Designing a minibinder against a carboxymuconolactone decarboxylase-like protein

The target is a bacterial protein containing a carboxymuconolactone decarboxylase-like domain.

Target sequence: MFQVHTEATAPEISKPLLEQAKKNLGMIPNLERVMAESPALLEGYVHLWELFDTTSLSPIERQVVYQTANFENQCEYCVPWHTKLAQIAGMAPNEIQALRQGEKLEDPRLEVLRQFTKSLILNRGKIVEAELKAFFAAGYSNQHALEVILGIAVKTMSNYTNSIAGTPLDKAVEKLRWKKPIISIQTNTDTV

Starting binder, 64 residues in three helices: ETFREIIKRIAQRLLKYFYEKGDNENVRLVIAFLIVVDEDDLSDEEIFEIFKRVIRRIIENLRR

The two are predicted to dock like this:
């Protein structure tokens, strides 16, 4: 249904963007190969990613925002990639594992960031006042709040693309494969 | 302590340095290396050749 393009098969407008990805990451992620069908989507994704890299959030905080979005959107393609990128950013292994499991982070400031990001996603931007107050009380600013929205936008593009396309996982992160949790209705009823 | 663990640690220190400098071009070069350093399909010799190439490009960038 959706093609995983090569540099040779991609639309002409997309080819320089794929070449840029190769230069930036040492390879072309399958996500960008799929996005290449729409030069506009690929260009927007790459550009917003680059802008997010310039935000006032730290490299570790940027990965908290990204991986929170990946977990909440259940993206089996993005969670492995951002596990690797969080490792590269120097995030502590216990925090990396907590993000993969959707669990509370040990660093209180990072946990506030995670909760703020999660709440924005789950509530479609309609967060409760207490969450916003907690975000500011942790030392984050209005600028940080807006920058979290930018990171969510980046991952919306990737998470939604991967969801509809079934993007195959890249070999570079194959060992970090992640399965989305199975949501089930549990009752504690005894039998017999 | 393996050869790759040593090289990976050096690369991680370079990454921190370039993050602190805001040197995004060199940040990207080091990230690209750190993505491949754990590849099982590449020998330690191949990894070292890639590392040397990355260092050469960093030096070129710093010279402008």
């Amino acid at each position: 249904m959706f093609q995983v393009h090569t540099e040779a098969t991609a639309p002409e407008i997309s080819k320089p963007l794929l070449e840029q990805a190769k230069k930036n990451l040492g390879m072309i992620p399958n996500l960008e190969r799929v996005m290449a069908e729409s030069p506009a989507l690929l260009e927007g994704y790459v550009h917003l990613w680059e802008l997010f890299d310039t935000t006032s959030l730290s490299p570790i905080e940027r990965q908290v925002v990204y991986q929170t979005a990946n977990f909440e959107n259940q993206c089996e393609y993005c969670v492995p990639w951002h596990t690797k990128l969080a490792q590269i950013a120097g995030m502590a292994p216990n925090e990396i594992q907590a993000l993969r499991q959707g669990e509370k982070l040990e660093d209180p400031r990072l946990e506030v960031l995670r909760q703020f990001t999660k709440s924005l996603i789950l509530n479609r931007g309609k967060i409760v006042e207490a969450e916003l107050k907690a975000f500011f009380a942790a030392g984050y600013s209005n600028q940080h709040a807006l920058e979290v929205i930018l990171g969510i936008a980046v991952k919306t593009m990737s998470n939604y693309t991967n969801s509809i396309a079934g993007t195959p996982l890249d070999k570079a992160v194959e060992k970090l494969r992640w399965k989305k949790p199975i949501i089930s209705i549990q009752t504690n009823t005894d039998t017999v | 302590e393996t050869f790759r663990e040593i090289i990976k640690r050096i690369a991680q220190r370079l990454l921190k340095y370039f993050y602190e400098k805001g040197d995004n071009e060199n940040v990207r070069l080091v990230i690209a290396f750190l993505i491949v350093v754990d590849e099982d399909d590449l020998s330690d010799e191949e990894i070292f050749e890639i590392f040397k190439r990355v260092i050469r490009r960093i030096i070129e960038n710093l010279r402008r």

The target's site includes hydrophobic L25, W81, L85 and I88, acidic E50 and D53, and lysines K23, K84, K171 and K175. All structures and binding effects here are computed, not measured. Each mutant carries substitutions in the binder and is compared with the incumbent, the best design so far.

1. Binder I35, in helix 2, rests against target L25 and W81. Does I to F at position 35 leave the target bound more firmly? Prediction: No, far less firmly. No reliable bound arrangement emerges, perhaps because the rigid ring cannot fit where isoleucine does.

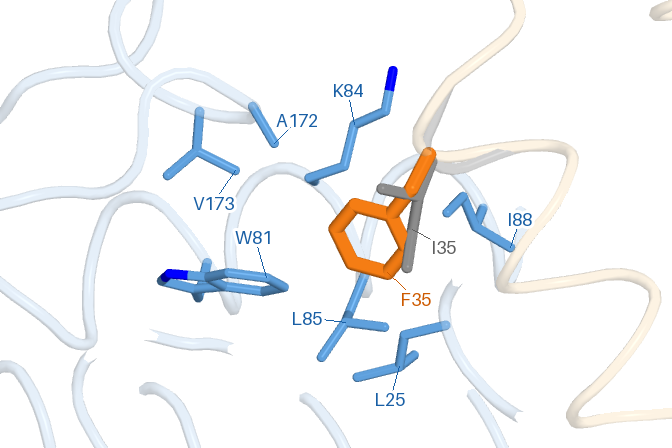
I to F at position 35 near target L25 and W81, with the old side chain gray, the new one orange and target residues blue. These views use one predicted model apiece and draw its polar contacts as dashes; some don't hold up in repeat predictions, and the text doesn't count them.

2. Does binding rise after I to E at position 35, replacing the same contact with target L25 and W81? Prediction: No, it falls sharply. The binder again has no clear placement. Burying a charge against hydrophobic residues is probably costly.

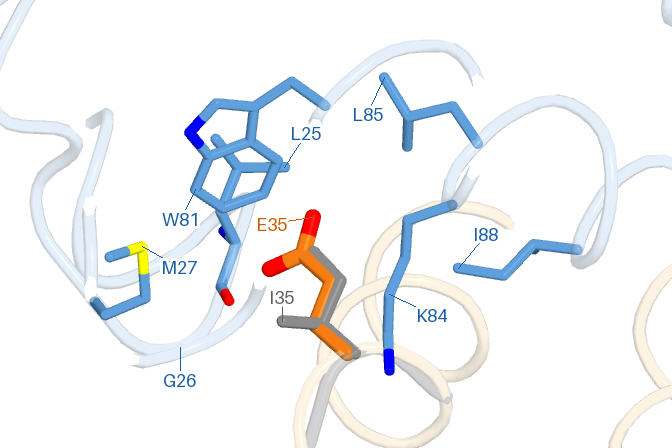
I to E at position 35, overlaid on the earlier pose, near target L25 and W81.

3. Binder V54, in helix 3, has no lasting target contact. Is binding gained or reduced with V to M at position 54? Prediction: Gained, and this mutant becomes the incumbent. Methionine makes no lasting contact either, so the contacts leave the gain unexplained.

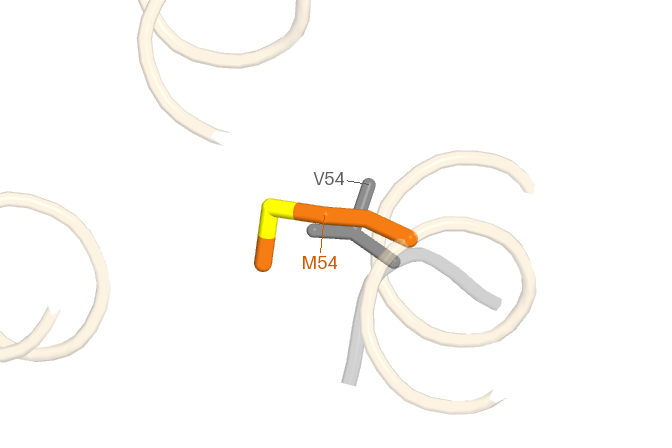
V to M at position 54, with no target residue close enough to draw.

4. Binder D38 forms a salt bridge with target K84, and loop residue D41 with target K171. Is affinity likely to grow or shrink with D to A at position 38 plus D to I at position 41? Prediction: Likely to shrink greatly. The binder's placement becomes uncertain. Removing both charge pairs is a plausible cause, though their shares cannot be separated.

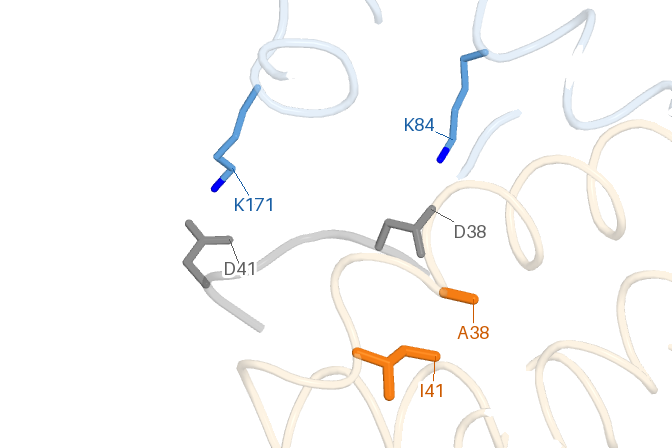
D to A at position 38 and D to I at position 41, overlaid on the earlier pose, with target K84 and K171.

5. Binder I31, in helix 2, sits against target I88. What happens to binding with I to M at position 31? Prediction: It likely goes down. Methionine only grazes target L85 and I88, suggesting that branched isoleucine fills this spot better than a flexible chain.

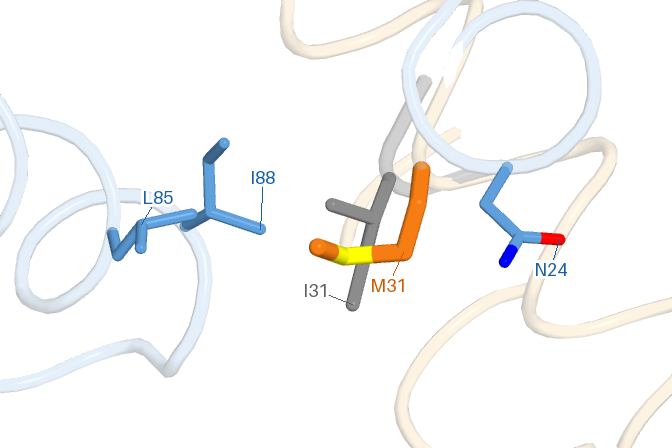
I to M at position 31, with target N24, L85 and I88.

6. Binder Y19, in helix 1, leans on target P59, while binder D41 pairs with target K171. Would you regret ordering Y to V at position 19 with D to Q at position 41? Prediction: Probably; binding gets worse. Valine hardly reaches P59, and neutral glutamine gives up the salt bridge. Either loss could contribute.

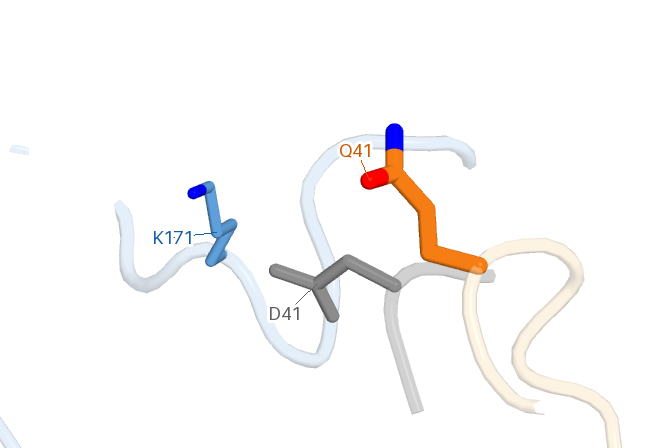
D to Q at position 41, with target K171.

7. Binder Y19 still meets target P59, and binder N24, in helix 2, has no steady partner. Do Y to N at position 19 and N to H at position 24 hold the target more firmly? Prediction: Yes, more firmly, and both are kept. N19 only brushes P59, but H24 hydrogen-bonds to the backbone of target D53 and rests on target T54. This new anchor may outweigh the lost ring, though neither substitution is tested alone.

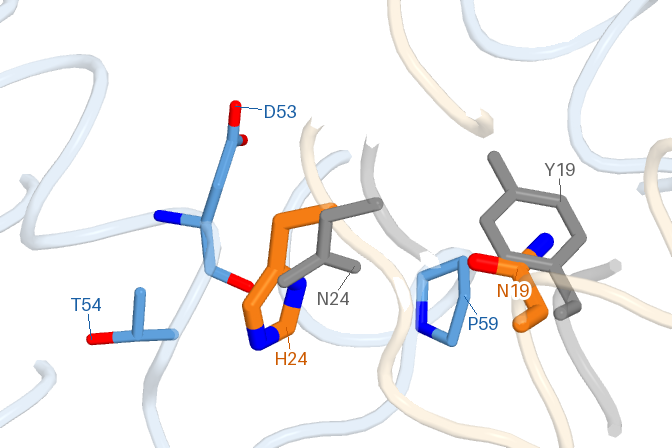
Y to N at position 19 and N to H at position 24, with target D53, T54 and P59.

8. Binder N19 lightly touches target P59. Does binding rise after N to D at position 19? Prediction: No, it falls. Aspartate makes fuller contact with P59, but binder R28 loses its salt bridge to target D53. Extra negative charge may be unwelcome near this acidic stretch.

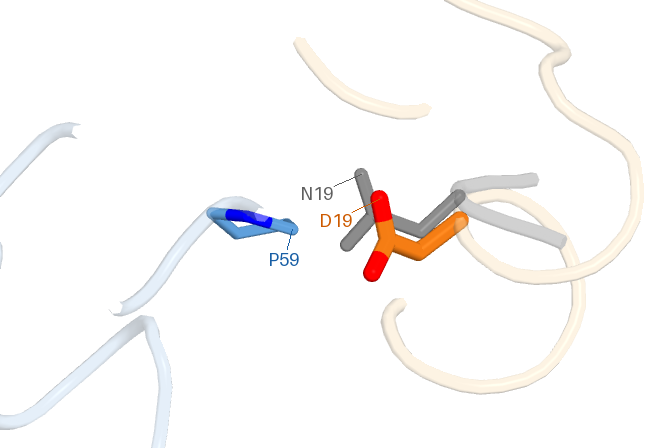
N to D at position 19, with target P59.

9. Binder A32, in helix 2, lies against target L25. Is binding gained or reduced with A to G at position 32? Prediction: Gained, so glycine carries forward. It only skims target N24 and L25. Dropping the methyl group might let the helix settle better, but the contacts alone do not explain the gain.

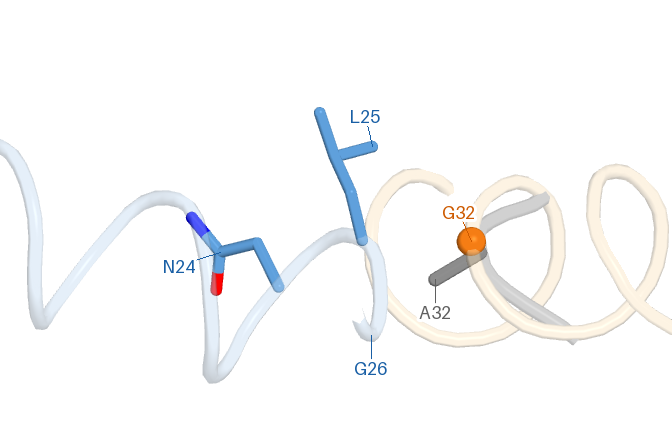
A to G at position 32, with target N24, L25 and G26.

10. Binder I31 contacts target I88, and binder D41 pairs with target K171. Should you expect more or less affinity from I to M at position 31 plus D to F at position 41? Prediction: Less. M31 keeps the I88 contact, and F41 trades a salt bridge for packing against target K171 and A172. Target K84 switches its salt bridge from binder D38 to E39 and hydrogen-bonds to the backbone of binder I35. The new contacts apparently fail to compensate, and M31 is already unfavorable alone.

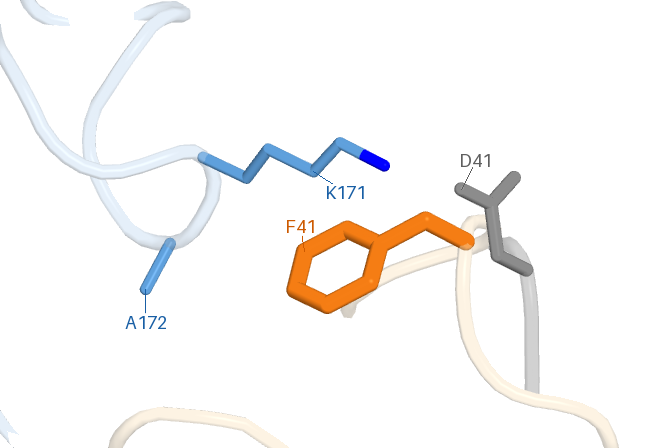
D to F at position 41, with target K171 and A172.

11. Binder loop residue E39 grazes target K171 and A172, while binder F48, in helix 3, has no regular target contact. What happens to binding with E to R at position 39 and F to Y at position 48? Prediction: It likely goes up, and both join the incumbent. R39 settles against A172, while Y48 still lacks a partner. Better loop packing may help, but an indirect effect of tyrosine is also possible.

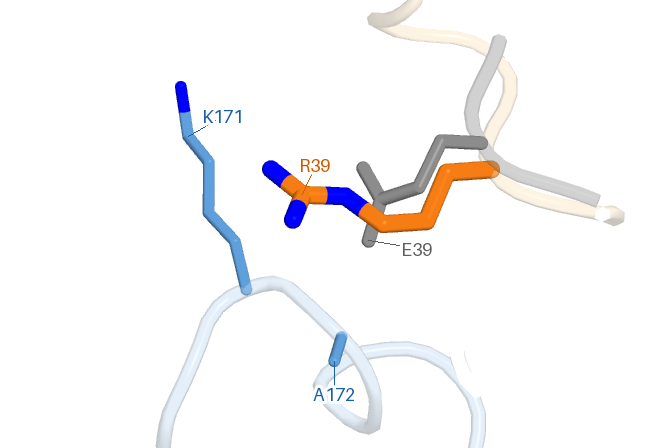
E to R at position 39, with target K171 and A172.

12. Binder D41 now just brushes target K171. Binder R57, in helix 3, lies along target K23 and hydrogen-bonds to its backbone. Would you regret ordering D to E at position 41 with R to K at position 57? Prediction: Probably; binding worsens. E41 keeps the light contact, but K57 loses the hydrogen bond and scarcely meets K23. Both charges are preserved, so side-chain geometry probably matters.

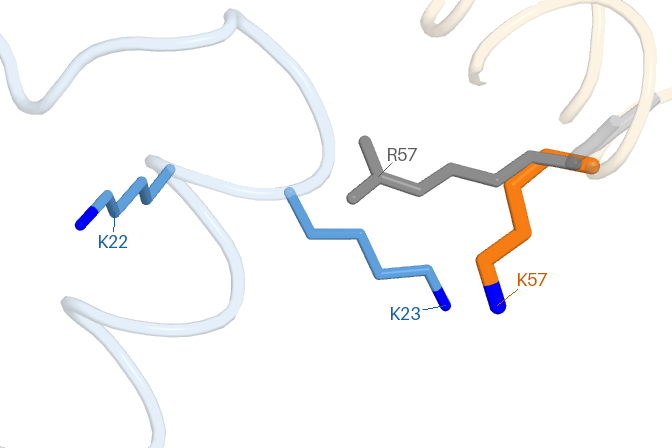
R to K at position 57, with target K22 and K23.

13. Binder N19 skims target P59, and binder L29, in helix 2, rests on target N24. Is the target held more firmly with N to W at position 19 and L to W at position 29? Prediction: No, less firmly. W19 meets target P59 and A89, and W29 stays on N24. However, binder H24 and R28 lose their bonds to target D53, and R28 leaves target E50. The bulky rings may displace these polar anchors.

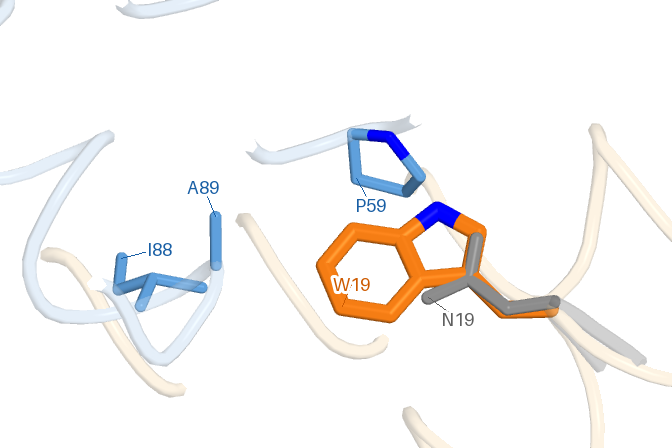
N to W at position 19, with target P59, I88 and A89.

14. In helix 2, binder L34 touches target I88, and binder I35 touches target W81 and L85. Does binding rise after L to F at position 34 and I to Y at position 35? Prediction: No, it falls steeply. F34 retains I88, and Y35 spreads over target L25, M27, W81, L85 and I88. Binder R39 loses target A172 and sits near the positive charge of target K171. Crowding at position 35 would fit the earlier phenylalanine result, though F34 may contribute.

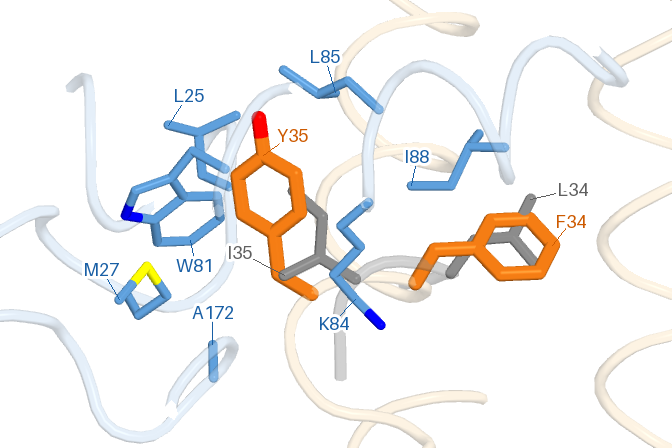
L to F at position 34 and I to Y at position 35, with target L25, M27, W81, L85 and I88.

15. Binder A11, in helix 1, has no persistent target contact. Is binding gained or reduced with A to G at position 11? Prediction: Neither; it is about unchanged, and the incumbent stays. Glycine also lacks a partner, and binder D41 meets target K171 more fully without evident benefit.

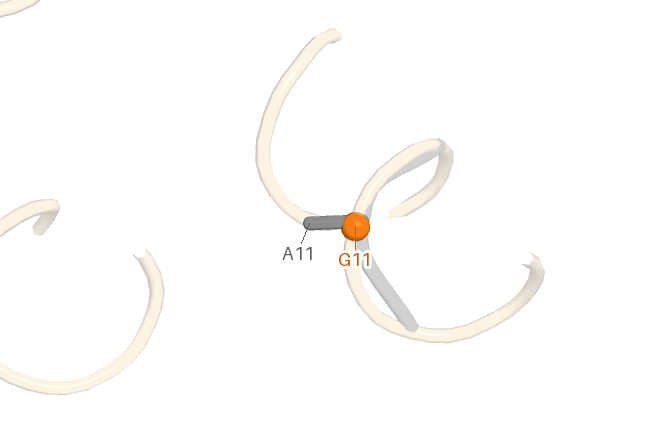
A to G at position 11, with no target residue close enough to draw.

16. Binder H24 engages target D53 and T54, while binder G32 grazes target N24 and L25. Is affinity likely to be gained or lost with H to R at position 24 and G to F at position 32? Prediction: Likely lost, by a wide margin. R24 keeps T54 but not the backbone hydrogen bond, F32 presses on L25, and binder R28 leaves target E50. The missing bond, a ring wedging the surfaces apart, or both could be responsible.

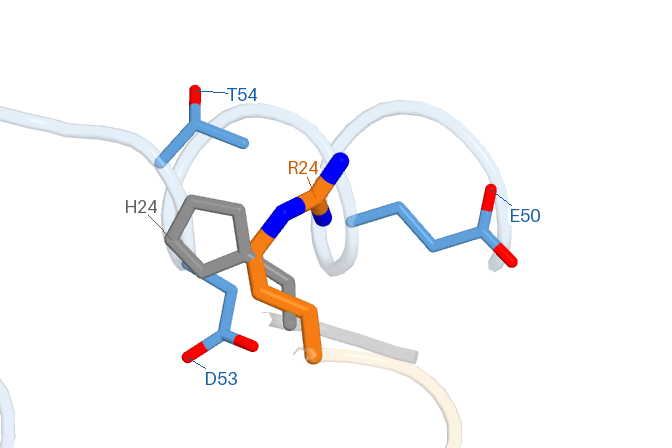
H to R at position 24, with target E50, D53 and T54.

17. Binder F33, in helix 2, makes no sustained target contact. What happens to binding with F to I at position 33? Prediction: It likely goes up, giving a new incumbent. I33 has no steady partner either, but binder M54 now reaches target N24 and L25, while binder I35 loses target L85. The smaller side chain may let the binder's helices repack.

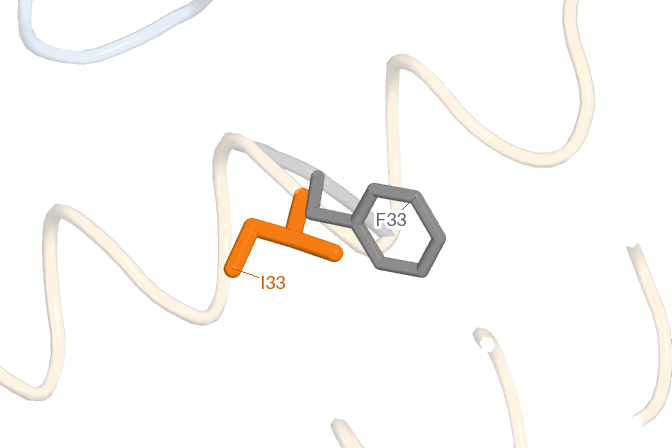
F to I at position 33, with no target residue close enough to draw.

18. Binder I31 rests on target I88, and binder R39 on target A172. Would you regret ordering I to T at position 31 with R to W at position 39? Prediction: Probably; binding gets worse. T31 still meets I88, and W39 covers target M27, K171 and A172. Polar threonine may suit I88 poorly, or tryptophan may strain the loop; the contacts do not settle it.

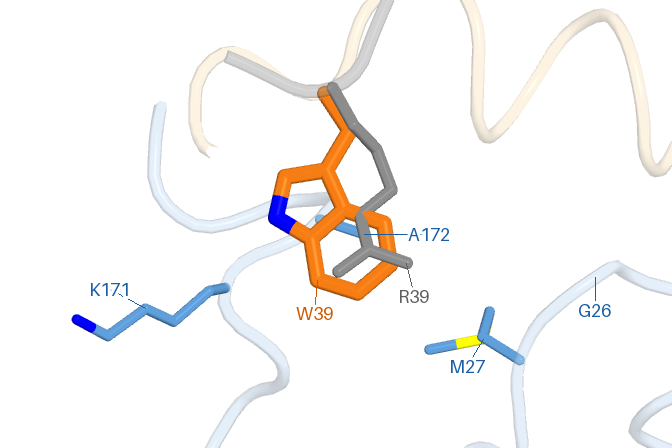
R to W at position 39, with target M27, K171 and A172.

The best design overall is mutant 17, which carries N19, H24, G32, I33, R39, Y48 and M54. It has a confidently modelled interface and is predicted to bind far better than the start.

Final sequence: ETFREIIKRIAQRLLKYFNEKGDHENVRLVIGILIVVDRDDLSDEEIYEIFKRMIRRIIENLRR

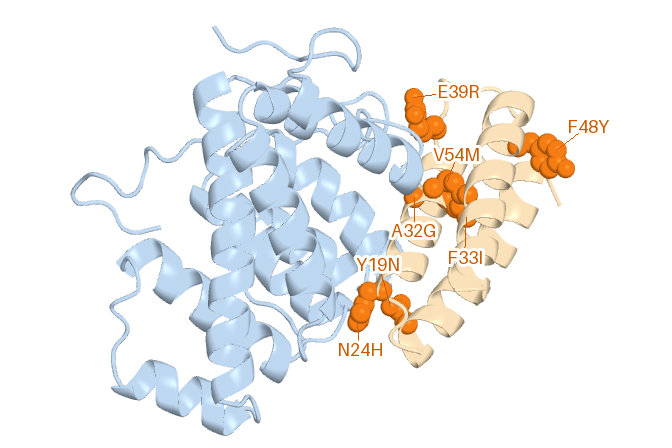
The final complex, with the target pale blue, the binder pale orange and side chains that differ from the start as orange spheres.

The predictions favor a core of medium-sized aliphatic side chains: binder L15, I31 and L34 on target I88, and binder I35 on target W81. Beside target N24 and L25, they favor glycine at binder position 32 and methionine at 54, perhaps helped indirectly by isoleucine at 33.

Around that core, the favored design sets binder H24 and R28 against target D53, and acidic binder D38, D40 and D41 against target K84, K175 and K171, respectively. Binder R39 rests on target A172, and binder R57 on target K23. Support for these choices comes from paired substitutions or modelled contacts alone.

The predictions argue against aromatic or acidic residues at binder position 35, methionine at 31, aspartate at 19, and removing the acids at 38 and 41 together. Large rings deserve particular caution, since they often touch more of this target while predicted binding falls.